# Designing a minibinder against TraR

The target is the conjugal transfer protein TraR from Rhodospirillales.

Target sequence: MTDRKDIDLAKLRTRLEERRAEILAHSTHSEDYRKPVELDQQAVGRLSRMDALQNQEMHLEQERRRAIELERIEKTLKRMDDDEYGHCHNCGELIQAKRLEFDPTTPLCVDCADHVSHV

Starting binder sequence: MEALRRYLRYNRLGLEVVMSYIVDSEDIEEAKRLLRRHFRRQGLREEGERFLEEFTEEDFREILYLFENIPDPEAFLRAFLEVLERIVDRAAQ

Predicted complex (target, then binder):
């Protein structure tokens, strides 16, 4: 099962490792956005304070999204290491190659994803 | 056609399934068979048939080209949705 010919596992792993490095480097750079906003009440008006708080909320949401992506990457890399990568988490069948090319961290084959998307 | 348009715009998982059925198919007829089943499963049988009548080989090739040439997933999905909405627009006329 680890010898699939329809995907380039090494390329997918490299993409994930590079994305992980980008996220980790960005998180280090963005760490100060998590701290409470320091407001200079002498120099700033009310609208400027609201803009600063809104900017902090945007960055915190972006950091949350990157943390979720990082977790998915780590789980996927572990599956690659365990020779379990590329199998649907629900039914065990192989996940389609282009689906993995689109999102290497996707957990479901298209058929299982289809059933989950039903109304 | 508005129900299908809303589905494609606002159901991310569904849009990704539609994308997968198109890009993983060997030809447009296989893609259409899978999409027909999908739209029926989603309760969009009649709108799905009208969409598929307007889904052309040109659209299929354009989508494959976009997939191969837009590496950022979010940018691809935006371009992909634009192609799909043009098909919806044709089917709505």
């Amino acid at each position: 099962m680890t010898d699939r010919k329809d995907i380039d596992l090494a390329k997918l792993r490299t993409r994930l490792e590079e994305r992980r490095a980008e996220i980790l480097a960005h998180s280090t750079h963005s760490e100060d956005y998590r701290k409470p906003v320091e407001l200079d009440q002498q120099a700033v008006g009310r609208l400027s304070r609201m803009d600063a708080l809104q900017n902090q909320e945007m960055h915190l949401e972006q950091e949350r999204r990157r943390a979720i992506e990082l977790e998915r990457i780590e789980k996927t890399l572990k599956r690659m290491d365990d020779d379990e990568y590329g199998h649907c988490h629900n039914c065990g069948e192989l996940i389609q190659a282009k689906r993995l090319e689109f999102d290497p961290t996707t957990p479901l084959c298209v058929d299982c994803a289809d059933h989950v998307s039903h109304v | 056609m508005e129900a299908l348009r809303r589905y494609l715009r606002y159901n991310r998982l569904g849009l990704e399934v539609v994308m997968s059925y198109i890009v993983d198919s060997e030809d447009i007829e296989e893609a259409k068979r899978l999409l027909r089943r999908h739209f029926r499963r989603q309760g969009l049988r009649e709108e799905g048939e009208r969409f598929l009548e307007e889904f052309t080989e040109e659209d299929f090739r354009e989508i494959l080209y976009l997939f191969e040439n837009i590496p950022d997933p979010e940018a691809f999905l935006r371009a992909f949705l634009e192609v799909l909405e043009r098909i919806v627009d044709r089917a709505a006329q």

Every structure and outcome below is predicted by a structural model, so the effects are plausible but have not been measured.

1. Q: The binder's F67, in helix 5, rests against the target's K98. What does F67->Y do? A: The variant ranks far worse, and the starting design stays. No reliable binding pose emerges, but since tyrosine adds only a hydroxyl, that group is probably hard to accommodate here.

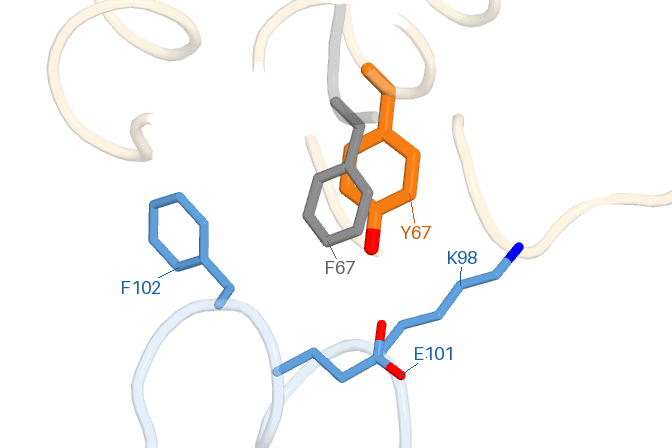
Binder change F67->Y, with the old side chain in gray, the new one in orange and target residues K98, E101 and F102 in blue. Only one of the repeated predictions is pictured each time, with dashes for its possible hydrogen bonds; the description keeps to bonds found in a majority of the models.

2. Q: In helix 2, the binder's E16 lies against the target's F102. How does E16->Y fare? A: It is expected to hurt badly and is dropped. The binder can no longer be placed with confidence. Aromatic rings often pair well, but there may be too little room for one here.

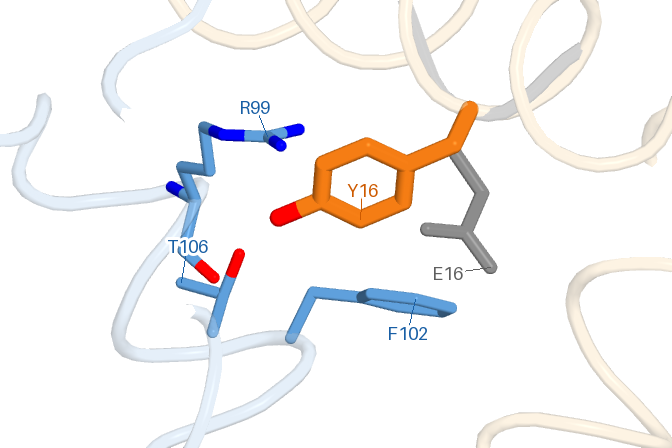
Binder change E16->Y, overlaid on the earlier pose beside target R99, F102 and T106.

3. Q: The binder's M19, a turn further along, also touches target F102. What follows from M19->S? A: The modelled interaction gets much weaker, so methionine stays. The pose is uncertain, though a small, polar serine would presumably leave part of the target's hydrophobic ring uncovered.

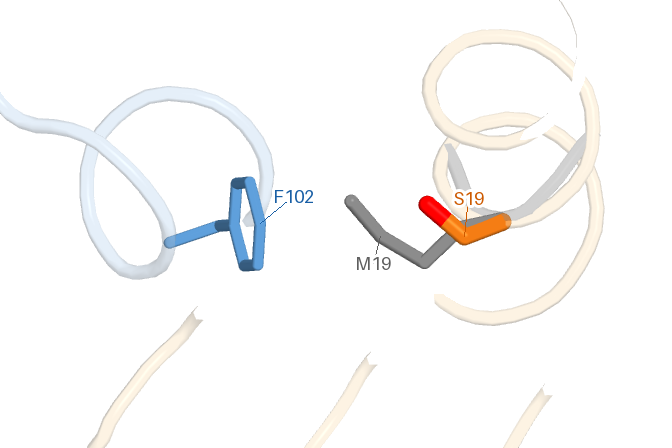
Binder change M19->S, shown in the earlier pose with target F102.

4. Q: Q42, in the binder's helix 3, hydrogen-bonds to target S117 and touches H118. What about Q42->R? A: It ranks about the same and is not adopted. Arginine keeps those partners and adds a salt bridge to target D114 and a hydrogen bond to its backbone, while binder L13 loses touch with target V116. The gain may be small because binder R41 already pairs with that charge.

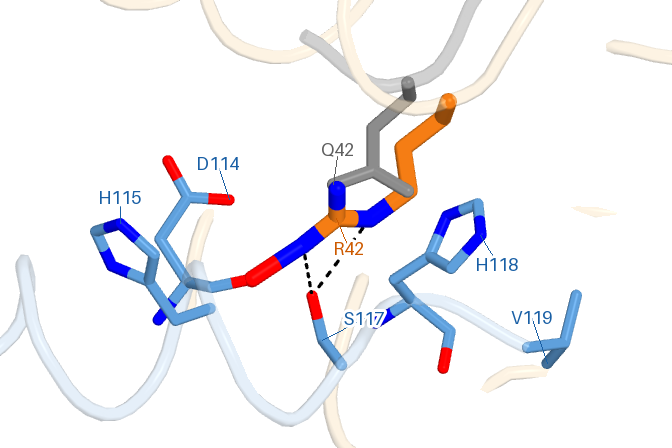
Binder change Q42->R among target D114, H115, S117, H118 and V119.

5. Q: Binder V17, in helix 2, sits against target A113 and D114, and binder P73, in helix 6, meets target F102. What happens with V17->S and P73->G together? A: The pair ranks far worse and is discarded. No convincing complex is predicted. Both changes remove nonpolar surface, and glycine may also loosen the backbone, so either could be responsible.

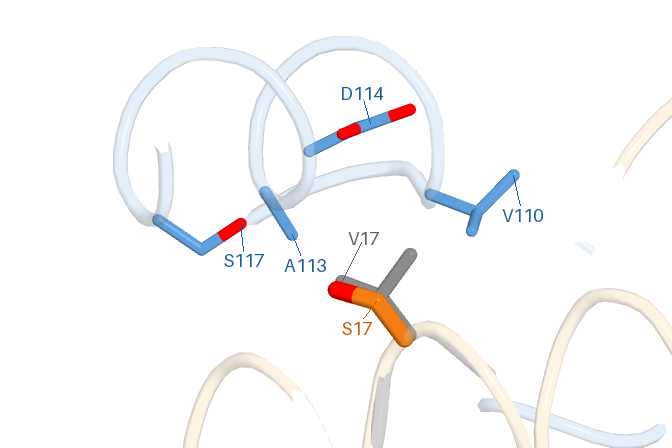
Binder change V17->S, overlaid on the earlier pose near target V110, A113, D114 and S117.

6. Q: The binder's S20, in helix 2, hydrogen-bonds to target R99 and nestles against R99 and V110. What is the effect of S20->L? A: The modelled interaction weakens sharply, and serine is retained. There is no dependable pose to inspect, but leucine's side chain cannot make that hydrogen bond and is probably too large.

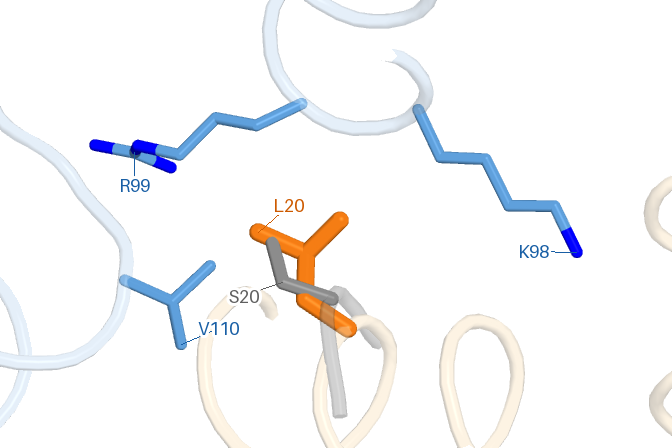
Binder change S20->L beside target K98, R99 and V110.

7. Q: Binder M19 touches target F102, and binder Q42 meets target S117 and H118. How do M19->A and Q42->H do in combination? A: They are expected to hurt greatly, and the pair is set aside. The binder's placement becomes doubtful. Shortening M19 is a plausible cause, given M19->S, although this variant cannot separate the changes.

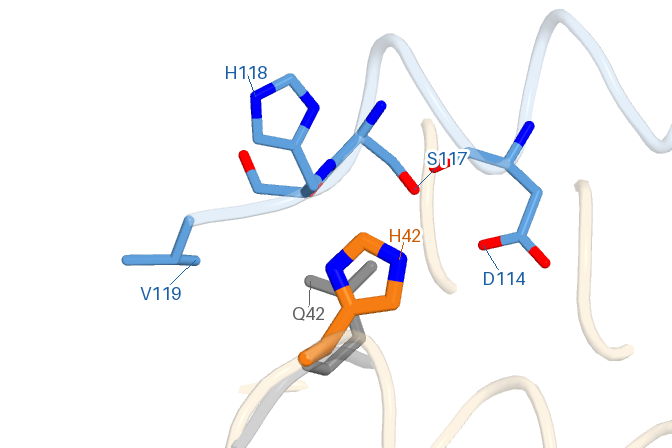
Binder change Q42->H, shown in the earlier pose with target D114, S117, H118 and V119.

8. Q: H38, in the binder's helix 3, leans on target D114 and hydrogen-bonds to it. Where does H38->D rank? A: It ranks far worse, so histidine remains. No trustworthy pose is found. The likely reason is that a hydrogen-bond donor has given way to a negative charge, which would repel the target's aspartate.

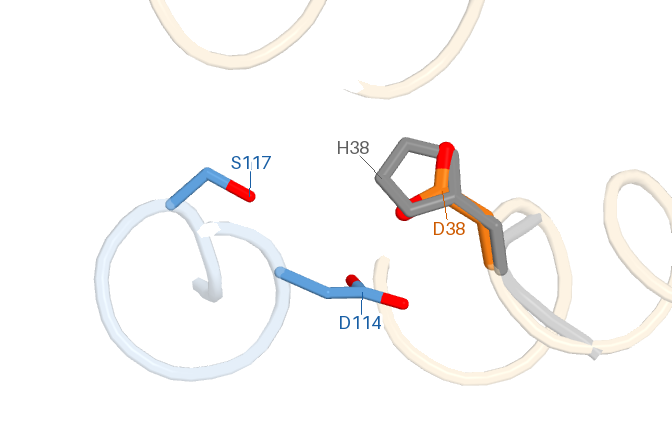
Binder change H38->D, overlaid on the earlier pose next to target D114 and S117.

9. Q: Binder D24, in helix 2, contacts target Q96, while binder E68, in helix 5, only grazes target K98. What comes of D24->Y with E68->W? A: The modelled interaction gets far weaker, and neither is kept. The arrangement of the complex is left unclear. Either large ring might crowd this patch of the target.

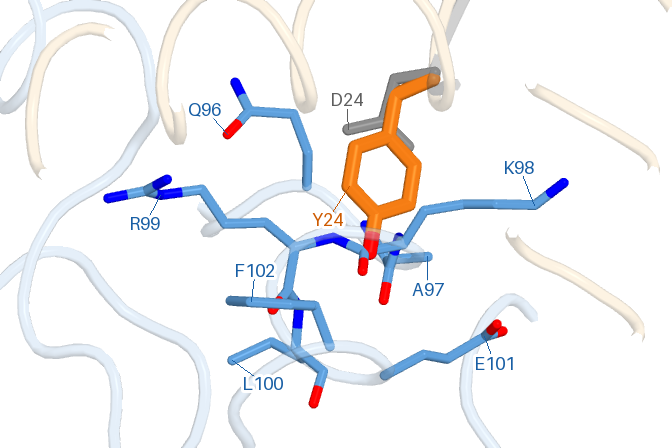
Binder change D24->Y, shown in the earlier pose along target residues Q96 to F102.

10. Q: Suppose binder D24, next to target Q96, is changed alone. What does D24->N do? A: This variant ranks better and becomes the best design so far. N24 still touches target Q96, and now also meets K98 and hydrogen-bonds to its backbone, although binder L13 loses contact with target V116. Asparagine is about the size of aspartate but is neutral and can donate a hydrogen bond, which probably explains the gain.

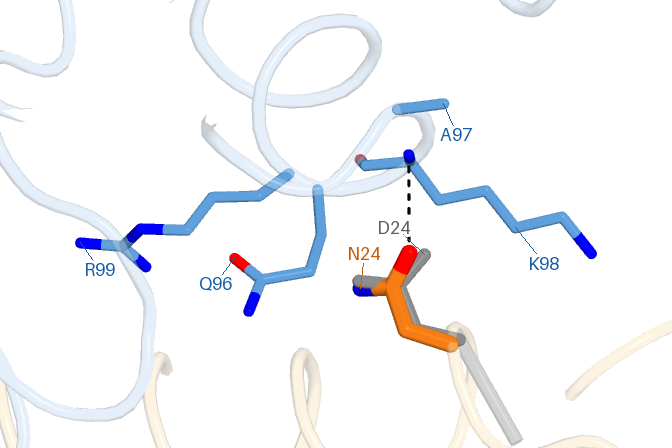
Binder change D24->N with target Q96, A97, K98 and R99.

11. Q: The binder's F76, in helix 6, lies against target F102. What is expected of F76->S? A: It is expected to hurt a great deal, so phenylalanine stays. The prediction offers no firm pose. As at binder position 19, serine probably provides too little hydrophobic surface for the target's ring.

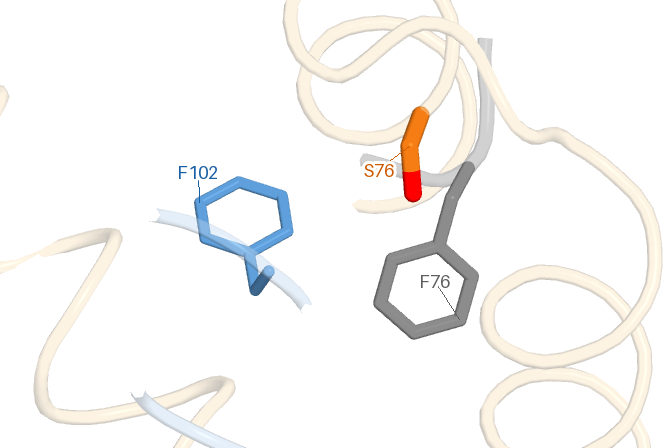
Binder change F76->S next to target F102.

12. Q: Binder V17 touches target A113 and D114. What happens with V17->T? A: The variant ranks far worse and is dropped. Its position on the target is uncertain. Threonine has nearly valine's shape, with a hydroxyl replacing a methyl, which suggests that this site needs a nonpolar side chain.

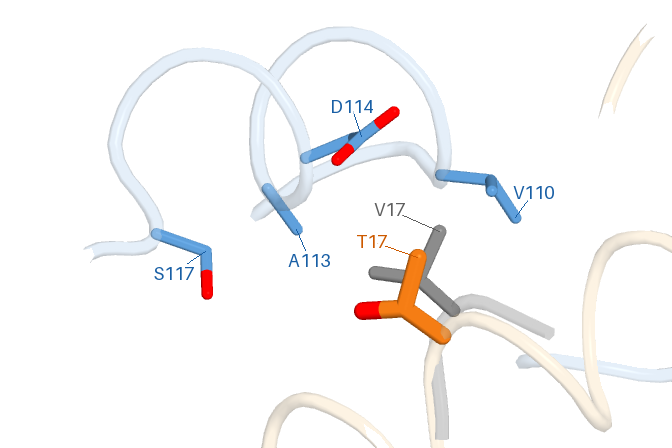
Binder change V17->T facing target V110, A113, D114 and S117.

13. Q: The binder's P73 borders target F102. How does P73->Y fare? A: A much weaker modelled interaction results, and proline is kept. With no reliable complex, the cause is open: tyrosine may be too bulky, or proline's rigidity may help to position helix 6.

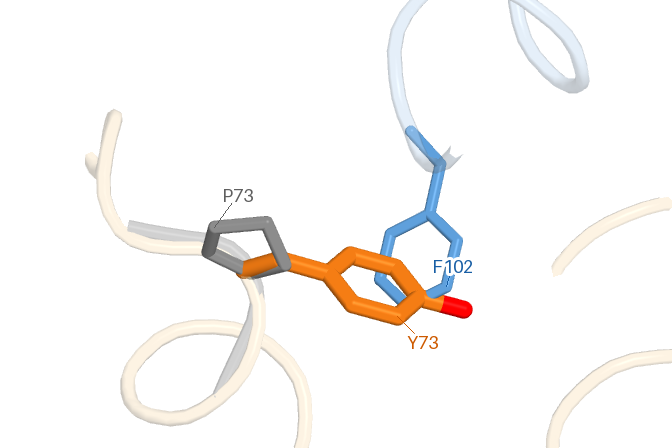
Binder change P73->Y, overlaid on the earlier pose beside target F102.

14. Q: In the binder's helix 2, G14 just brushes target S117, and E16 rests on target F102. What do G14->M and E16->R do together? A: They rank far worse, and both are discarded. The binder has no well-defined placement. Methionine adds bulk where there was no side chain and arginine reverses a charge, so either might disturb the fit.

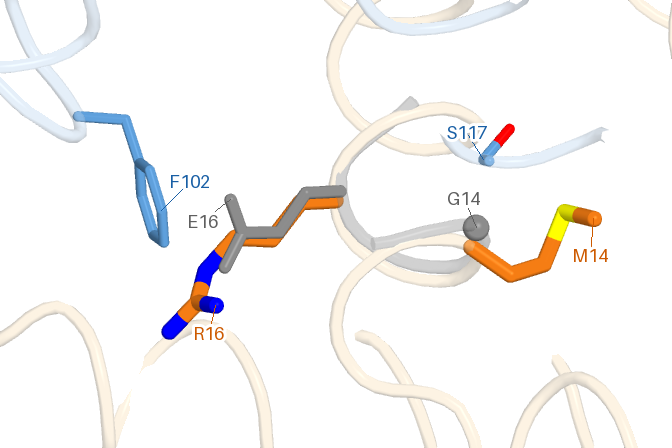
Binder changes G14->M and E16->R, shown in the earlier pose with target F102 and S117.

15. Q: Binder Y7, in helix 1, scarcely reaches target S117, and binder F67 lies against target K98. What if Y7->H accompanies F67->Y? A: The combination is expected to hurt severely and is not carried forward. No credible pose appears. F67->Y was damaging alone and could account for this, leaving the effect of Y7->H unknown.

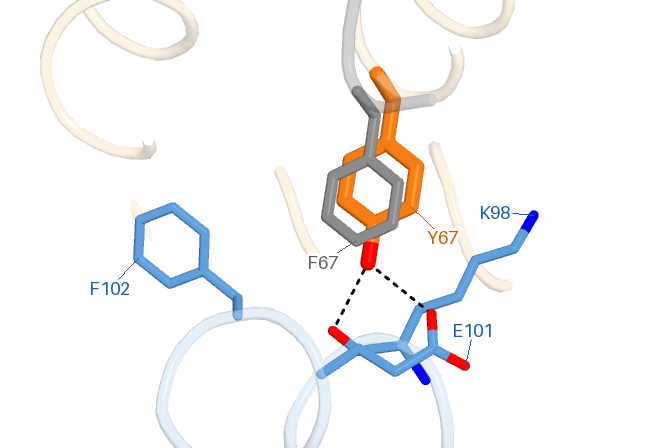
Binder change F67->Y near target K98, E101 and F102.

16. Q: In the best design so far, binder V17 contacts target A113 and D114, and binder Q42 touches target H118. What is the result of V17->I with Q42->H? A: The modelled interaction gets stronger, and both changes join N24. I17 keeps valine's partners, while H42 hydrogen-bonds to target D114 and lies against S117 and H118. Fuller nonpolar packing, the new bond or both may help. The result also points toward M19->A as the trouble in variant 7.

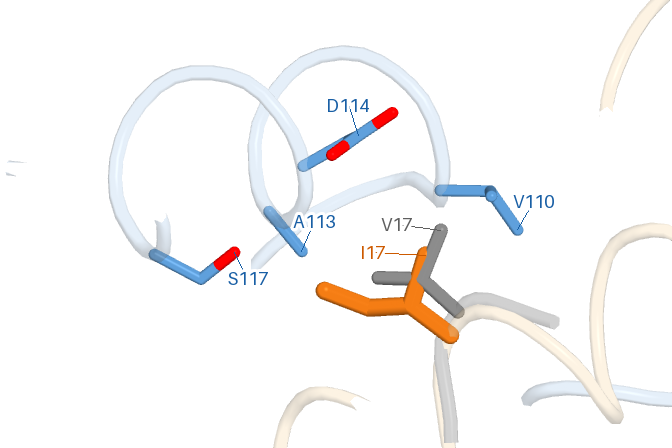
Binder change V17->I facing target V110, A113, D114 and S117.

17. Q: Binder S20 still hydrogen-bonds to target R99 and touches V110. Where does S20->F rank? A: Far worse than the best design so far, so serine stays. The ring contacts target R99, F102 and V110, but the hydrogen bond is gone. Binder I17 also parts from target A113, and target K98 loses its hydrogen bond with binder N24 and a salt bridge with binder E68. The added bulk seems to push neighbouring contacts apart.

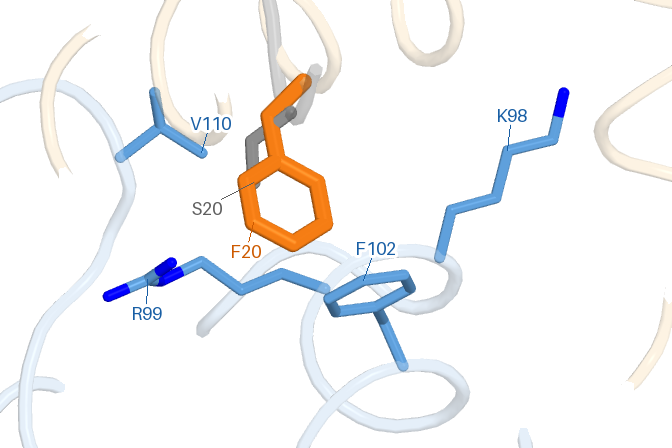
Binder change S20->F among target K98, R99, F102 and V110.

18. Q: With N24, I17 and H42 in the binder, its F67 still rests on target K98. What does F67->Y do in this setting? A: It ranks far worse again and is dropped. This time there is a pose to read: tyrosine hydrogen-bonds to the backbone of target K98 and touches K98 and F102, while binder I17 loses target A113. Fitting the hydroxyl may shift the binder, but these contacts do not explain so large a drop.

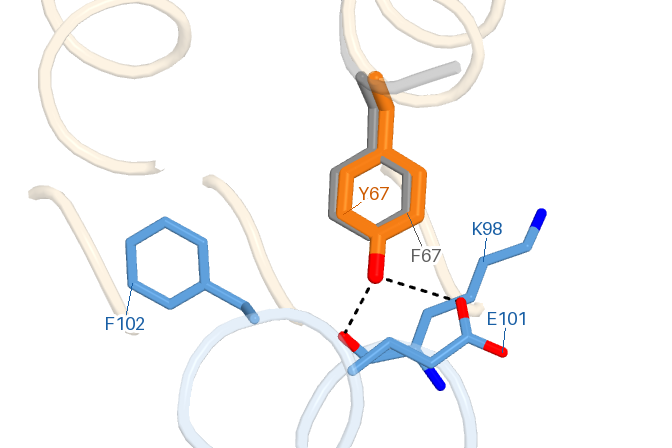
Binder change F67->Y beside target K98, E101 and F102.

19. Q: The binder's V23, in helix 2, touches target K98 and makes a backbone hydrogen bond with it. What follows from V23->L? A: The change is expected to help and is kept. L23 stays against target K98, and binder I17 now reaches target V110, although that backbone bond and the salt bridge from binder E68 to target K98 are lost. The longer side chain may let helix 2 settle more favorably, outweighing those losses.

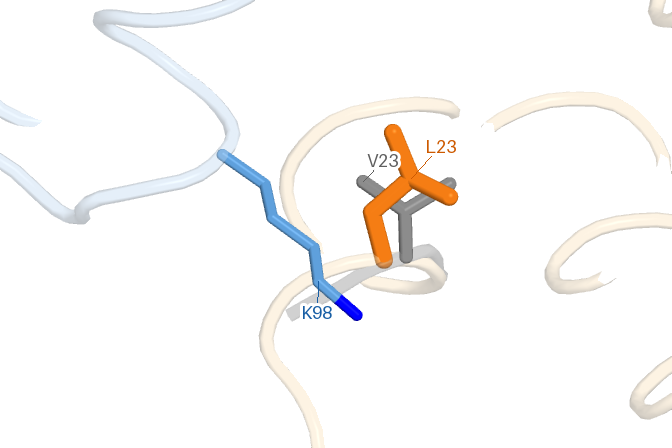
Binder change V23->L next to target K98.

The best design overall is variant 19, which carries V17->I, V23->L, D24->N and Q42->H. It ranks far better than the start, and its interface is predicted with confidence.

Final binder sequence: MEALRRYLRYNRLGLEIVMSYILNSEDIEEAKRLLRRHFRRHGLREEGERFLEEFTEEDFREILYLFENIPDPEAFLRAFLEVLERIVDRAAQ

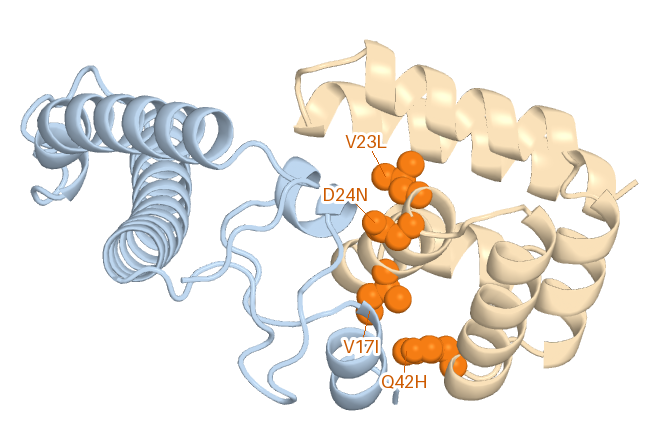
The whole final complex, with the target in pale blue, the binder in pale orange and the side chains that differ from the start as orange spheres.

What does this target want from a binder? The predictions favor a largely hydrophobic cradle for the target's F102, built from binder M19, P73, F76 and L77 together with E16. That glutamate lies near the like charge of target D103, yet neither variant replacing it did well.

Along the binder's helix 2, they favor a nonpolar isoleucine at 17 against target V110, A113 and D114, and a small serine at 20 to hydrogen-bond with target R99. The target's K98 is best served by leucine at binder position 23, asparagine at 24 and phenylalanine at 67.

Around the target's acidic D111 and D114, the favored design offers hydrogen-bond donors and positive charges: binder Y21, H38 and H42 make hydrogen bonds, and binder R37 and R41 make salt bridges. The roles of binder Y21, R37, R41 and L77 rest on modelled contacts alone, since none was varied.

The predictions argue against shrinking the cradle's side chains, a polar residue at binder position 17, bulk at 20, an acid at 38, and tyrosine at 16, 67 or 73. They favor modest adjustments of size or hydrogen bonding that keep the nonpolar contacts around the target's F102 and A113 in place.